The target was single-stranded DNA-binding protein, with the sequence: MRTVNRHTLLGHVGNIIPLKNALKVNVATNREWQADGERKSATDWVQVTVLDKNQAKWIEENVGQGDLVYVEARISNSSYEKDGEQVYATDVIAQLFNLISKSRAHSQA

The starting binder was a 115-residue nanobody (VHH), with the sequence: QLQLVESGGGLVQAGGSMRLSCAASRNTLNDLTGWHRQAPGKQRELVAKIFIDFKEYADSVKGRFTISRDNTKNTVYLQMNSLKVEDTAVYYCAAFDGRTFETYWGQGTQVTVSS

This is the structural model for those sequences.
Amino acid sequence: MRTVNRHTLLGHVGNIIPLKNALKVNVATNREWQADGERKSATDWVQVTVLDKNQAKWIEENVGQGDLVYVEARISNSSYEKDGEQVYATDVIAQLFNLISKSRAHSQA
Amino acid sequence: QLQLVESGGGLVQAGGSMRLSCAASRNTLNDLTGWHRQAPGKQRELVAKIFIDFKEYADSVKGRFTISRDNTKNTVYLQMNSLKVEDTAVYYCAAFDGRTFETYWGQGTQVTVSS
């Protein structure tokens, strides 16, 4: 039987963090709602992990802060040992990554 | 392997309209798809792109050009209105596959705007 594990984002890139075996891309999405007659908003951040070296290189060369990106990912829990303790993480692992639109540069002082 | 075939180009007077079509050999809904153009002696530039319901246009064509998609025909369109002589170029359809990071190009269609 086929199973499904899919997380989807359309959002703006924050920072990009190169690691030894992965690239981390932080992606912001915005929510708006009405409460007590007022418009409310919030930003949700998701750290996307890129494991494919060729994709990571392309992203480092082409993607910057503020860019609009579309990501399809799988969510996977992992654990590793650090300083004698188990560390648990939830990874959002990219399977499709599209650079949708470049942000405008903030070149003005 | 994705194949893209442009059609609809030709000669048109300034102020006129023209619609370009890009037929794809498979569904491109999950591809970043769009139109680029290259005028004589200039570099190829993005004109418009579409992804799902997101659309973006070059500043030079905003308000005059509209990109759209018919998923039942695997076809992306560029409606070009209020055409200017500066719009004269070879127009290329392109699609970026975000799983492989490969870009596929059509062979291009000539658009000539006469004054």

The site comprised a target strand running from Gln95 to Ser101, the strand residues Leu68, Tyr70 and Glu72, Arg6 in a loop, and a helix bearing Asn54, Gln55, Trp58 and Ile59. In the starting complex, the binder's CDR3 lay against the helix and the first half of that strand, CDR1 met target Asn98 and Ile100, and CDR2 covered target Leu68, Tyr70, Ile100 and Ser101. Numbering is sequential along each chain and follows no antibody scheme. All structures and binding outcomes were computed, and none came from an assay. Each mutant was compared with the parent sequence, meaning the best design up to that point, and every change refers to the binder.

The predicted effect of p.Leu32Val on binding was positive, and the mutant became the parent sequence. In CDR1, Leu32 had rested on target Ile100, whereas the shorter valine met target Asn98. Contacts shifted elsewhere too: binder Asn30 reached target Leu96, and binder Glu56 lost its hydrogen bond to target Ser101. The smaller side chain may have let the loops settle more comfortably.

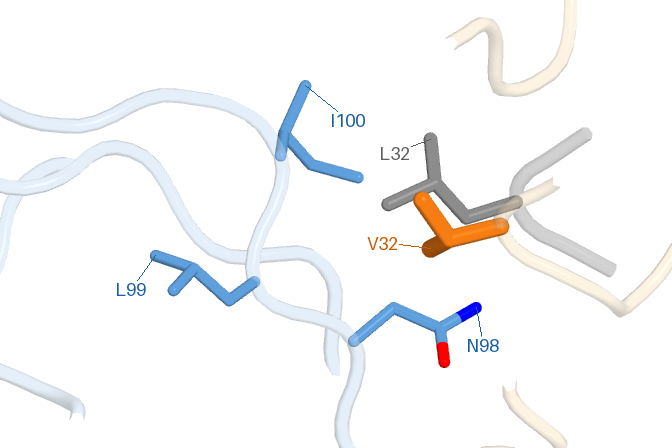
The p.Leu32Val change, with the old side chain in gray, the new one in orange, and target Asn98, Leu99 and Ile100 in blue. Each close-up shows one of several predicted models, with close polar atoms joined by dashes; the text counts only contacts that most of the models share.

Computed affinity following p.Gly98Ser turned out far lower. The backbone of Gly98, in CDR3, had hydrogen-bonded to target Asn98 and to the backbone of target Phe97. The mutant could not be placed reliably on the target, so its contacts were unknown, but such a close approach between main chains probably left little room for a side chain.

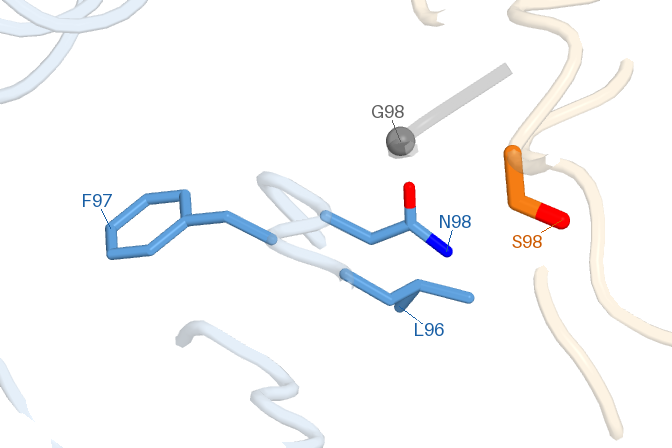
The p.Gly98Ser mutant laid onto the parent's pose, with target Leu96, Phe97 and Asn98.

The p.Phe101Gln mutant was predicted to bind better and was kept. In CDR3, Phe101 had contacted target Gln55, Trp58, Ile59 and Phe97, of which glutamine retained Gln55 and Trp58. A backbone hydrogen bond to target Gln55 also passed from binder Arg99 to Gly98. The reduced packing did not explain the gain, although a flexible chain may have fitted against the helix more easily than a ring.

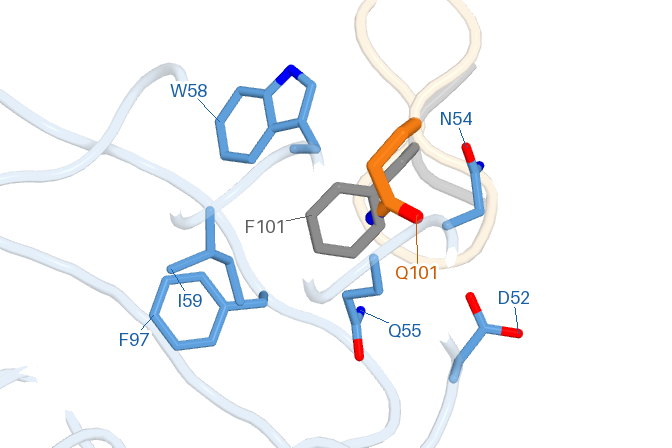
The p.Phe101Gln change, with target Asp52, Asn54, Gln55, Trp58, Ile59 and Phe97.

With p.Phe54Tyr, the modelled complex was about as tight as that of the parent sequence, which was retained. This CDR2 ring stayed against target Leu68 and Ile100, lost target Leu10, and gained packing and a hydrogen bond with target Ser101. The added hydroxyl thus found a partner without bringing a net benefit.

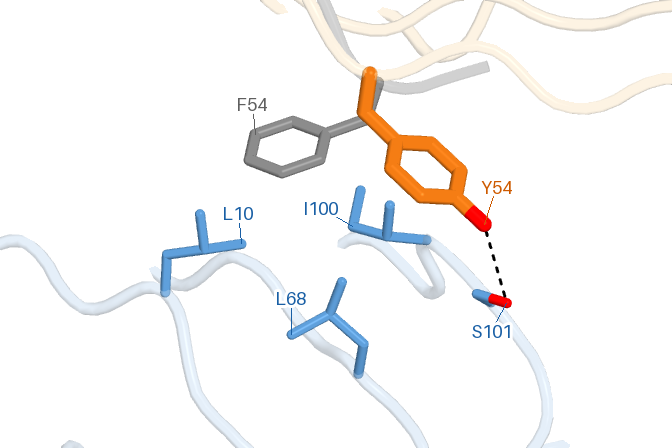
The p.Phe54Tyr change, with target Leu10, Leu68, Ile100 and Ser101.

The change p.Phe51Met was unfavorable for predicted binding. Phe51, in CDR2, had lain against target Tyr70 and Ile100, and methionine touched both as well as target Asn98. The wider reach did not help, suggesting that a flat, rigid ring suited this surface better than a flexible chain.

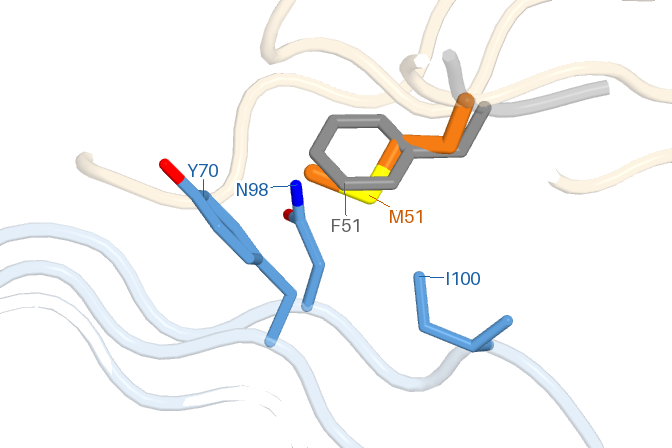
The p.Phe51Met change, with target Tyr70, Asn98 and Ile100.

The substitution p.Asn30Arg was computed to stabilize the complex and was carried forward. This CDR1 position kept its contact with target Leu96 and its backbone hydrogen bond to target Asn98, while arginine added a salt bridge to target Glu72. That attraction apparently outweighed the cost of bringing a positive charge near target Arg6.

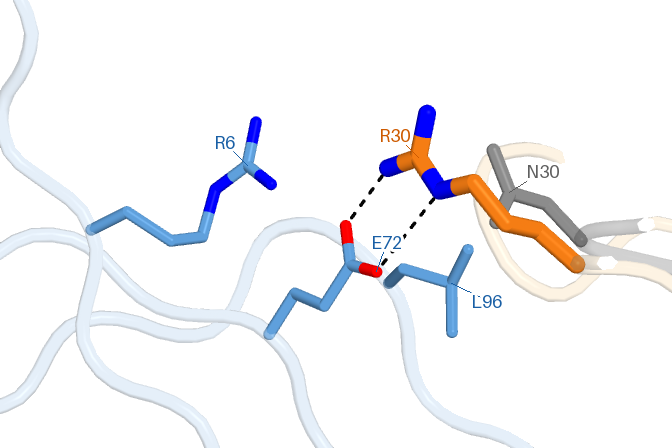
The p.Asn30Arg change, with target Arg6, Glu72 and Leu96.

The effect of p.Phe51Ile + p.Phe96Asn on predicted binding was strongly negative. Ile51 kept the contacts with target Tyr70 and Ile100 and added target Asn98. In CDR3, Phe96 had leaned on target Trp58, but asparagine lost that contact and only grazed target Asn98. Removing either aromatic ring could have contributed, and their effects were not separated.

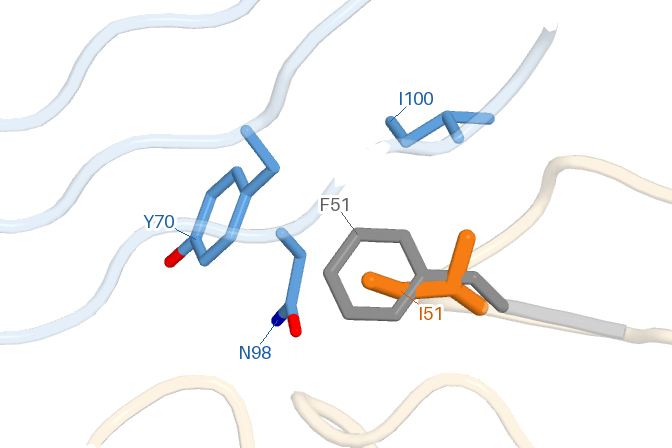
The p.Phe51Ile change, with target Tyr70, Asn98 and Ile100.

Expected affinity after p.Asp97Gly was lower. Both aspartate and glycine at this CDR3 position made only marginal contact with target Asn98, and binder Gln101 even gained hydrogen bonds to the target. The contacts therefore did not account for the loss. Aspartate may have helped to hold the loop in shape.

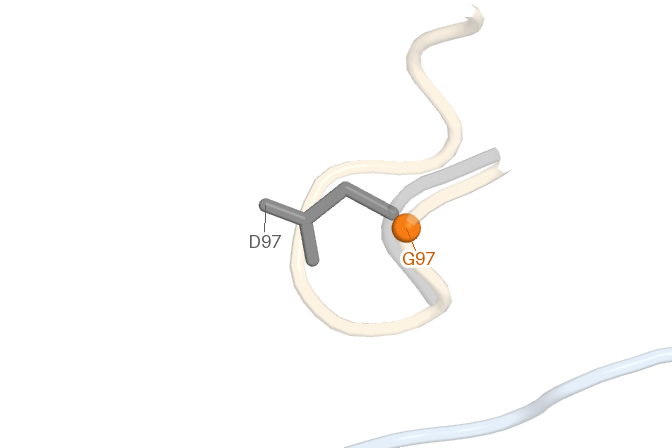
The p.Asp97Gly change, with no target residue near enough to be drawn.

The p.Gly98Met + p.Arg99Lys mutant was predicted to bind far worse and was dropped. Met98 met target Tyr70 and Asn98 but lacked the backbone hydrogen bonds that glycine had made to target Gln55, Phe97 and Asn98. Lys99 gave up arginine's packing against target Leu96 and sat near the like charge of target Arg6. The whole binder shifted, and CDR1 lost contacts with the strand. Given the serine result, replacing glycine was a likely cause, though lysine may have added to the damage.

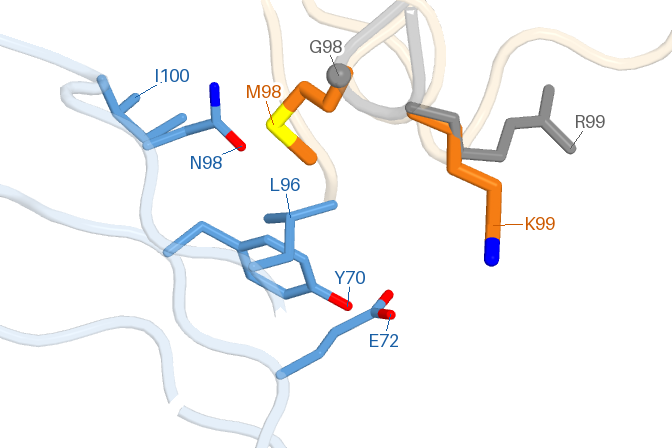
The p.Gly98Met + p.Arg99Lys changes, with the parent laid onto the new pose, beside target Tyr70, Glu72, Leu96, Asn98 and Ile100.

The p.Phe54Ile mutant was modelled to bind about as tightly as the parent sequence and was not adopted. Phenylalanine had contacted target Leu68, Ile100 and Ser101, while isoleucine contacted target Leu10 and Ile100. Together with the tyrosine result, this suggested that hydrophobic cover of target Ile100 sufficed here, with or without a ring.

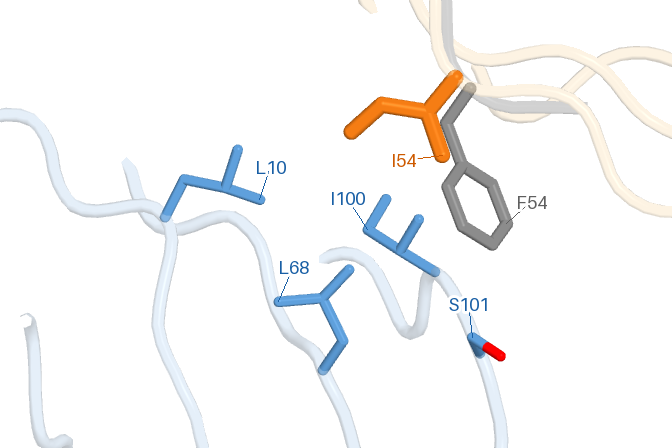
The p.Phe54Ile change, with target Leu10, Leu68, Ile100 and Ser101.

The change p.Asp97Phe was computed to be unfavorable for binding. Where aspartate had scarcely reached target Asn98, the new ring lay on target Leu96, and binder Arg99 gained contact with target Gln95. The added packing left the loss unexplained but, as with glycine, the result was consistent with a role for aspartate in shaping CDR3.

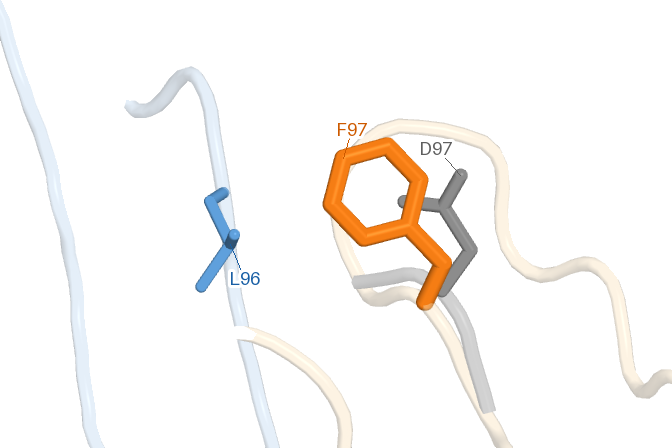
The p.Asp97Phe change, with target Leu96.

The pair p.Arg30Lys + p.Gln101Met was predicted to stabilize binding and entered the parent sequence. Lys30 preserved the salt bridge to target Glu72 and the backbone hydrogen bond to target Asn98, and it remained near target Arg6, but its packing moved from target Leu96 to Glu72. Met101 contacted target Gln55 and Trp58, as glutamine had. A better-seated charge, a less polar neighbor for the tryptophan, or both could have produced the gain.

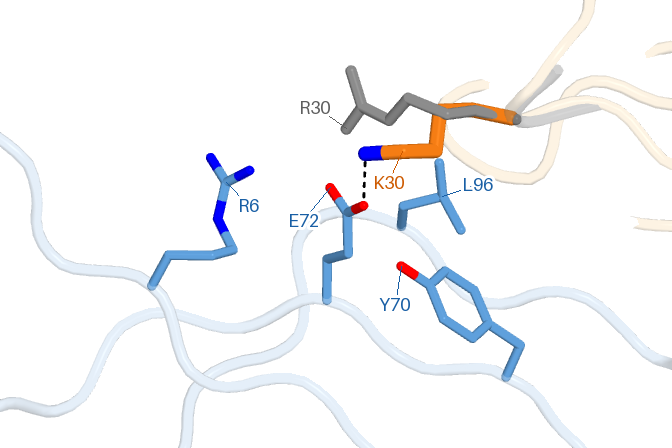
The p.Arg30Lys change, with target Arg6, Tyr70, Glu72 and Leu96.

The modelled effect of p.Phe51Leu + p.Arg99Tyr on binding was negative. Leu51 still touched target Tyr70 and Ile100, and Tyr99 added target Gln95 to arginine's contact with target Leu96, while binder Phe54 lost target Ser101. The result agreed with a preference for a ring at binder position 51, but a cost from the tyrosine could not be excluded.

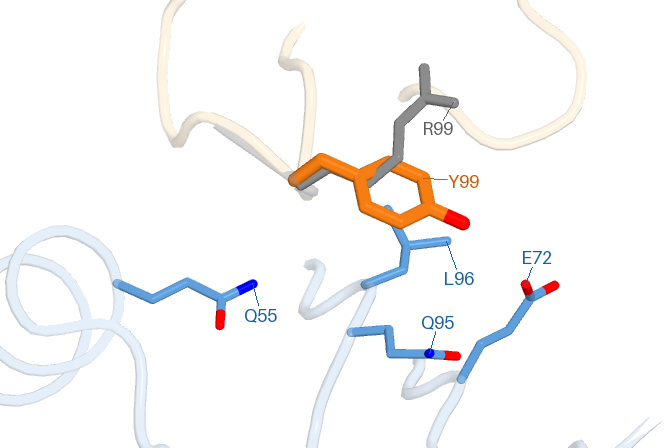
The p.Arg99Tyr change, with target Gln55, Glu72, Gln95 and Leu96.

Predicted affinity following p.Thr100Asp was essentially unchanged, and threonine was retained. Both residues at this CDR3 position hydrogen-bonded to target Asn54 through their backbone, which probably explained why the side chain mattered little.

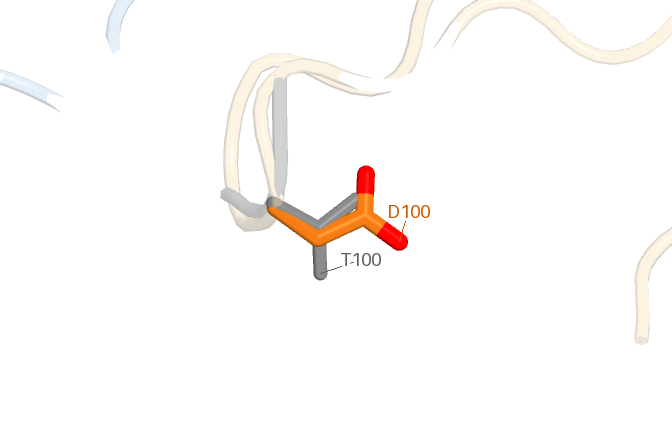
The p.Thr100Asp change, with no target residue near enough to be drawn.

The p.Lys30His + p.Phe51Leu mutant was expected to bind worse and was discarded. His30 hydrogen-bonded to target Tyr70 and Glu72 and rested against that tyrosine, but the salt bridge was gone. Leu51 added target Asn98 to the contacts phenylalanine had made. Loss of the charge and loss of the phenyl ring were both plausible causes.

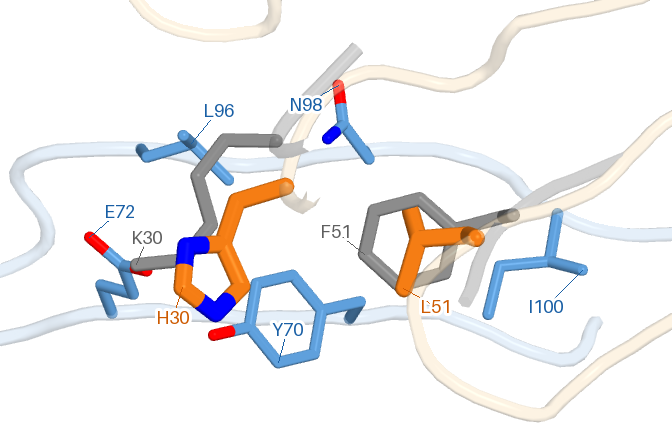
The p.Lys30His + p.Phe51Leu changes, with target Tyr70, Glu72, Leu96, Asn98 and Ile100.

With p.Gly98Gln, the computed complex was far less tight than that of the parent sequence. Glutamine lay against target Leu96 and Asn98, and it hydrogen-bonded to the latter and to the backbone of target Phe97. However, glycine's own backbone hydrogen bonds disappeared, and binder Arg99 lost contact with target Leu96. Side-chain bonds apparently could not replace the close pairing of main chains.

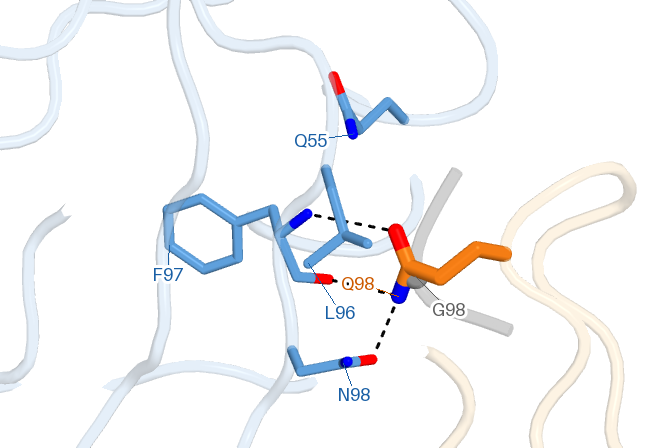
The p.Gly98Gln change, with target Gln55, Leu96, Phe97 and Asn98.

The best design overall carried p.Asn30Lys + p.Leu32Val + p.Phe101Met relative to the start. It was predicted to bind far better than the starting nanobody, and its interface was modelled with confidence. Its sequence was: QLQLVESGGGLVQAGGSMRLSCAASRNTLKDVTGWHRQAPGKQRELVAKIFIDFKEYADSVKGRFTISRDNTKNTVYLQMNSLKVEDTAVYYCAAFDGRTMETYWGQGTQVTVSS

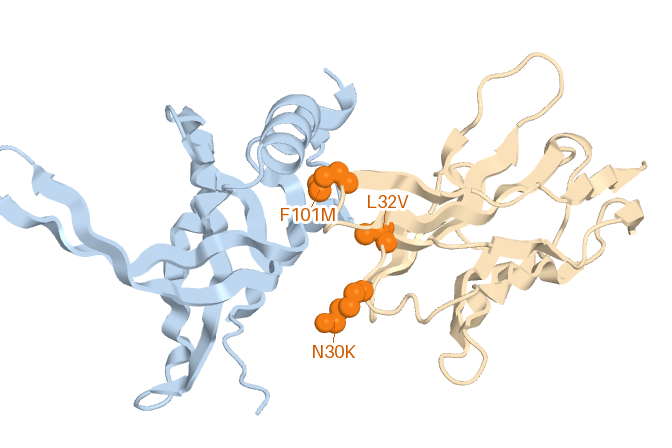
The final complex, with the target in pale blue, the binder in pale orange, and the side chains that differ from the start as orange spheres.

For this target, the predictions favored a binder whose CDR3 backbone pairs with the strand at target Phe97. They called for glycine at binder position 98, since every mutant with a side chain there fared far worse, and for aspartate over glycine or phenylalanine at position 97. They also favored binder Phe51 against target Tyr70 and Ile100, and probably binder Phe96 against target Trp58, although the latter was changed only in a pair.

Around this core, the preferred binder residues were lysine or arginine at position 30 to pair with target Glu72, the compact valine at 32, and a flexible methionine or glutamine at 101 against the helix. Binder position 54 accepted the other bulky side chains tried, and position 100 accepted aspartate. The predictions argued against crowding the backbone pairing, replacing the ring at 51 with an aliphatic chain, or taking extra contacts alone as a sign of tighter binding.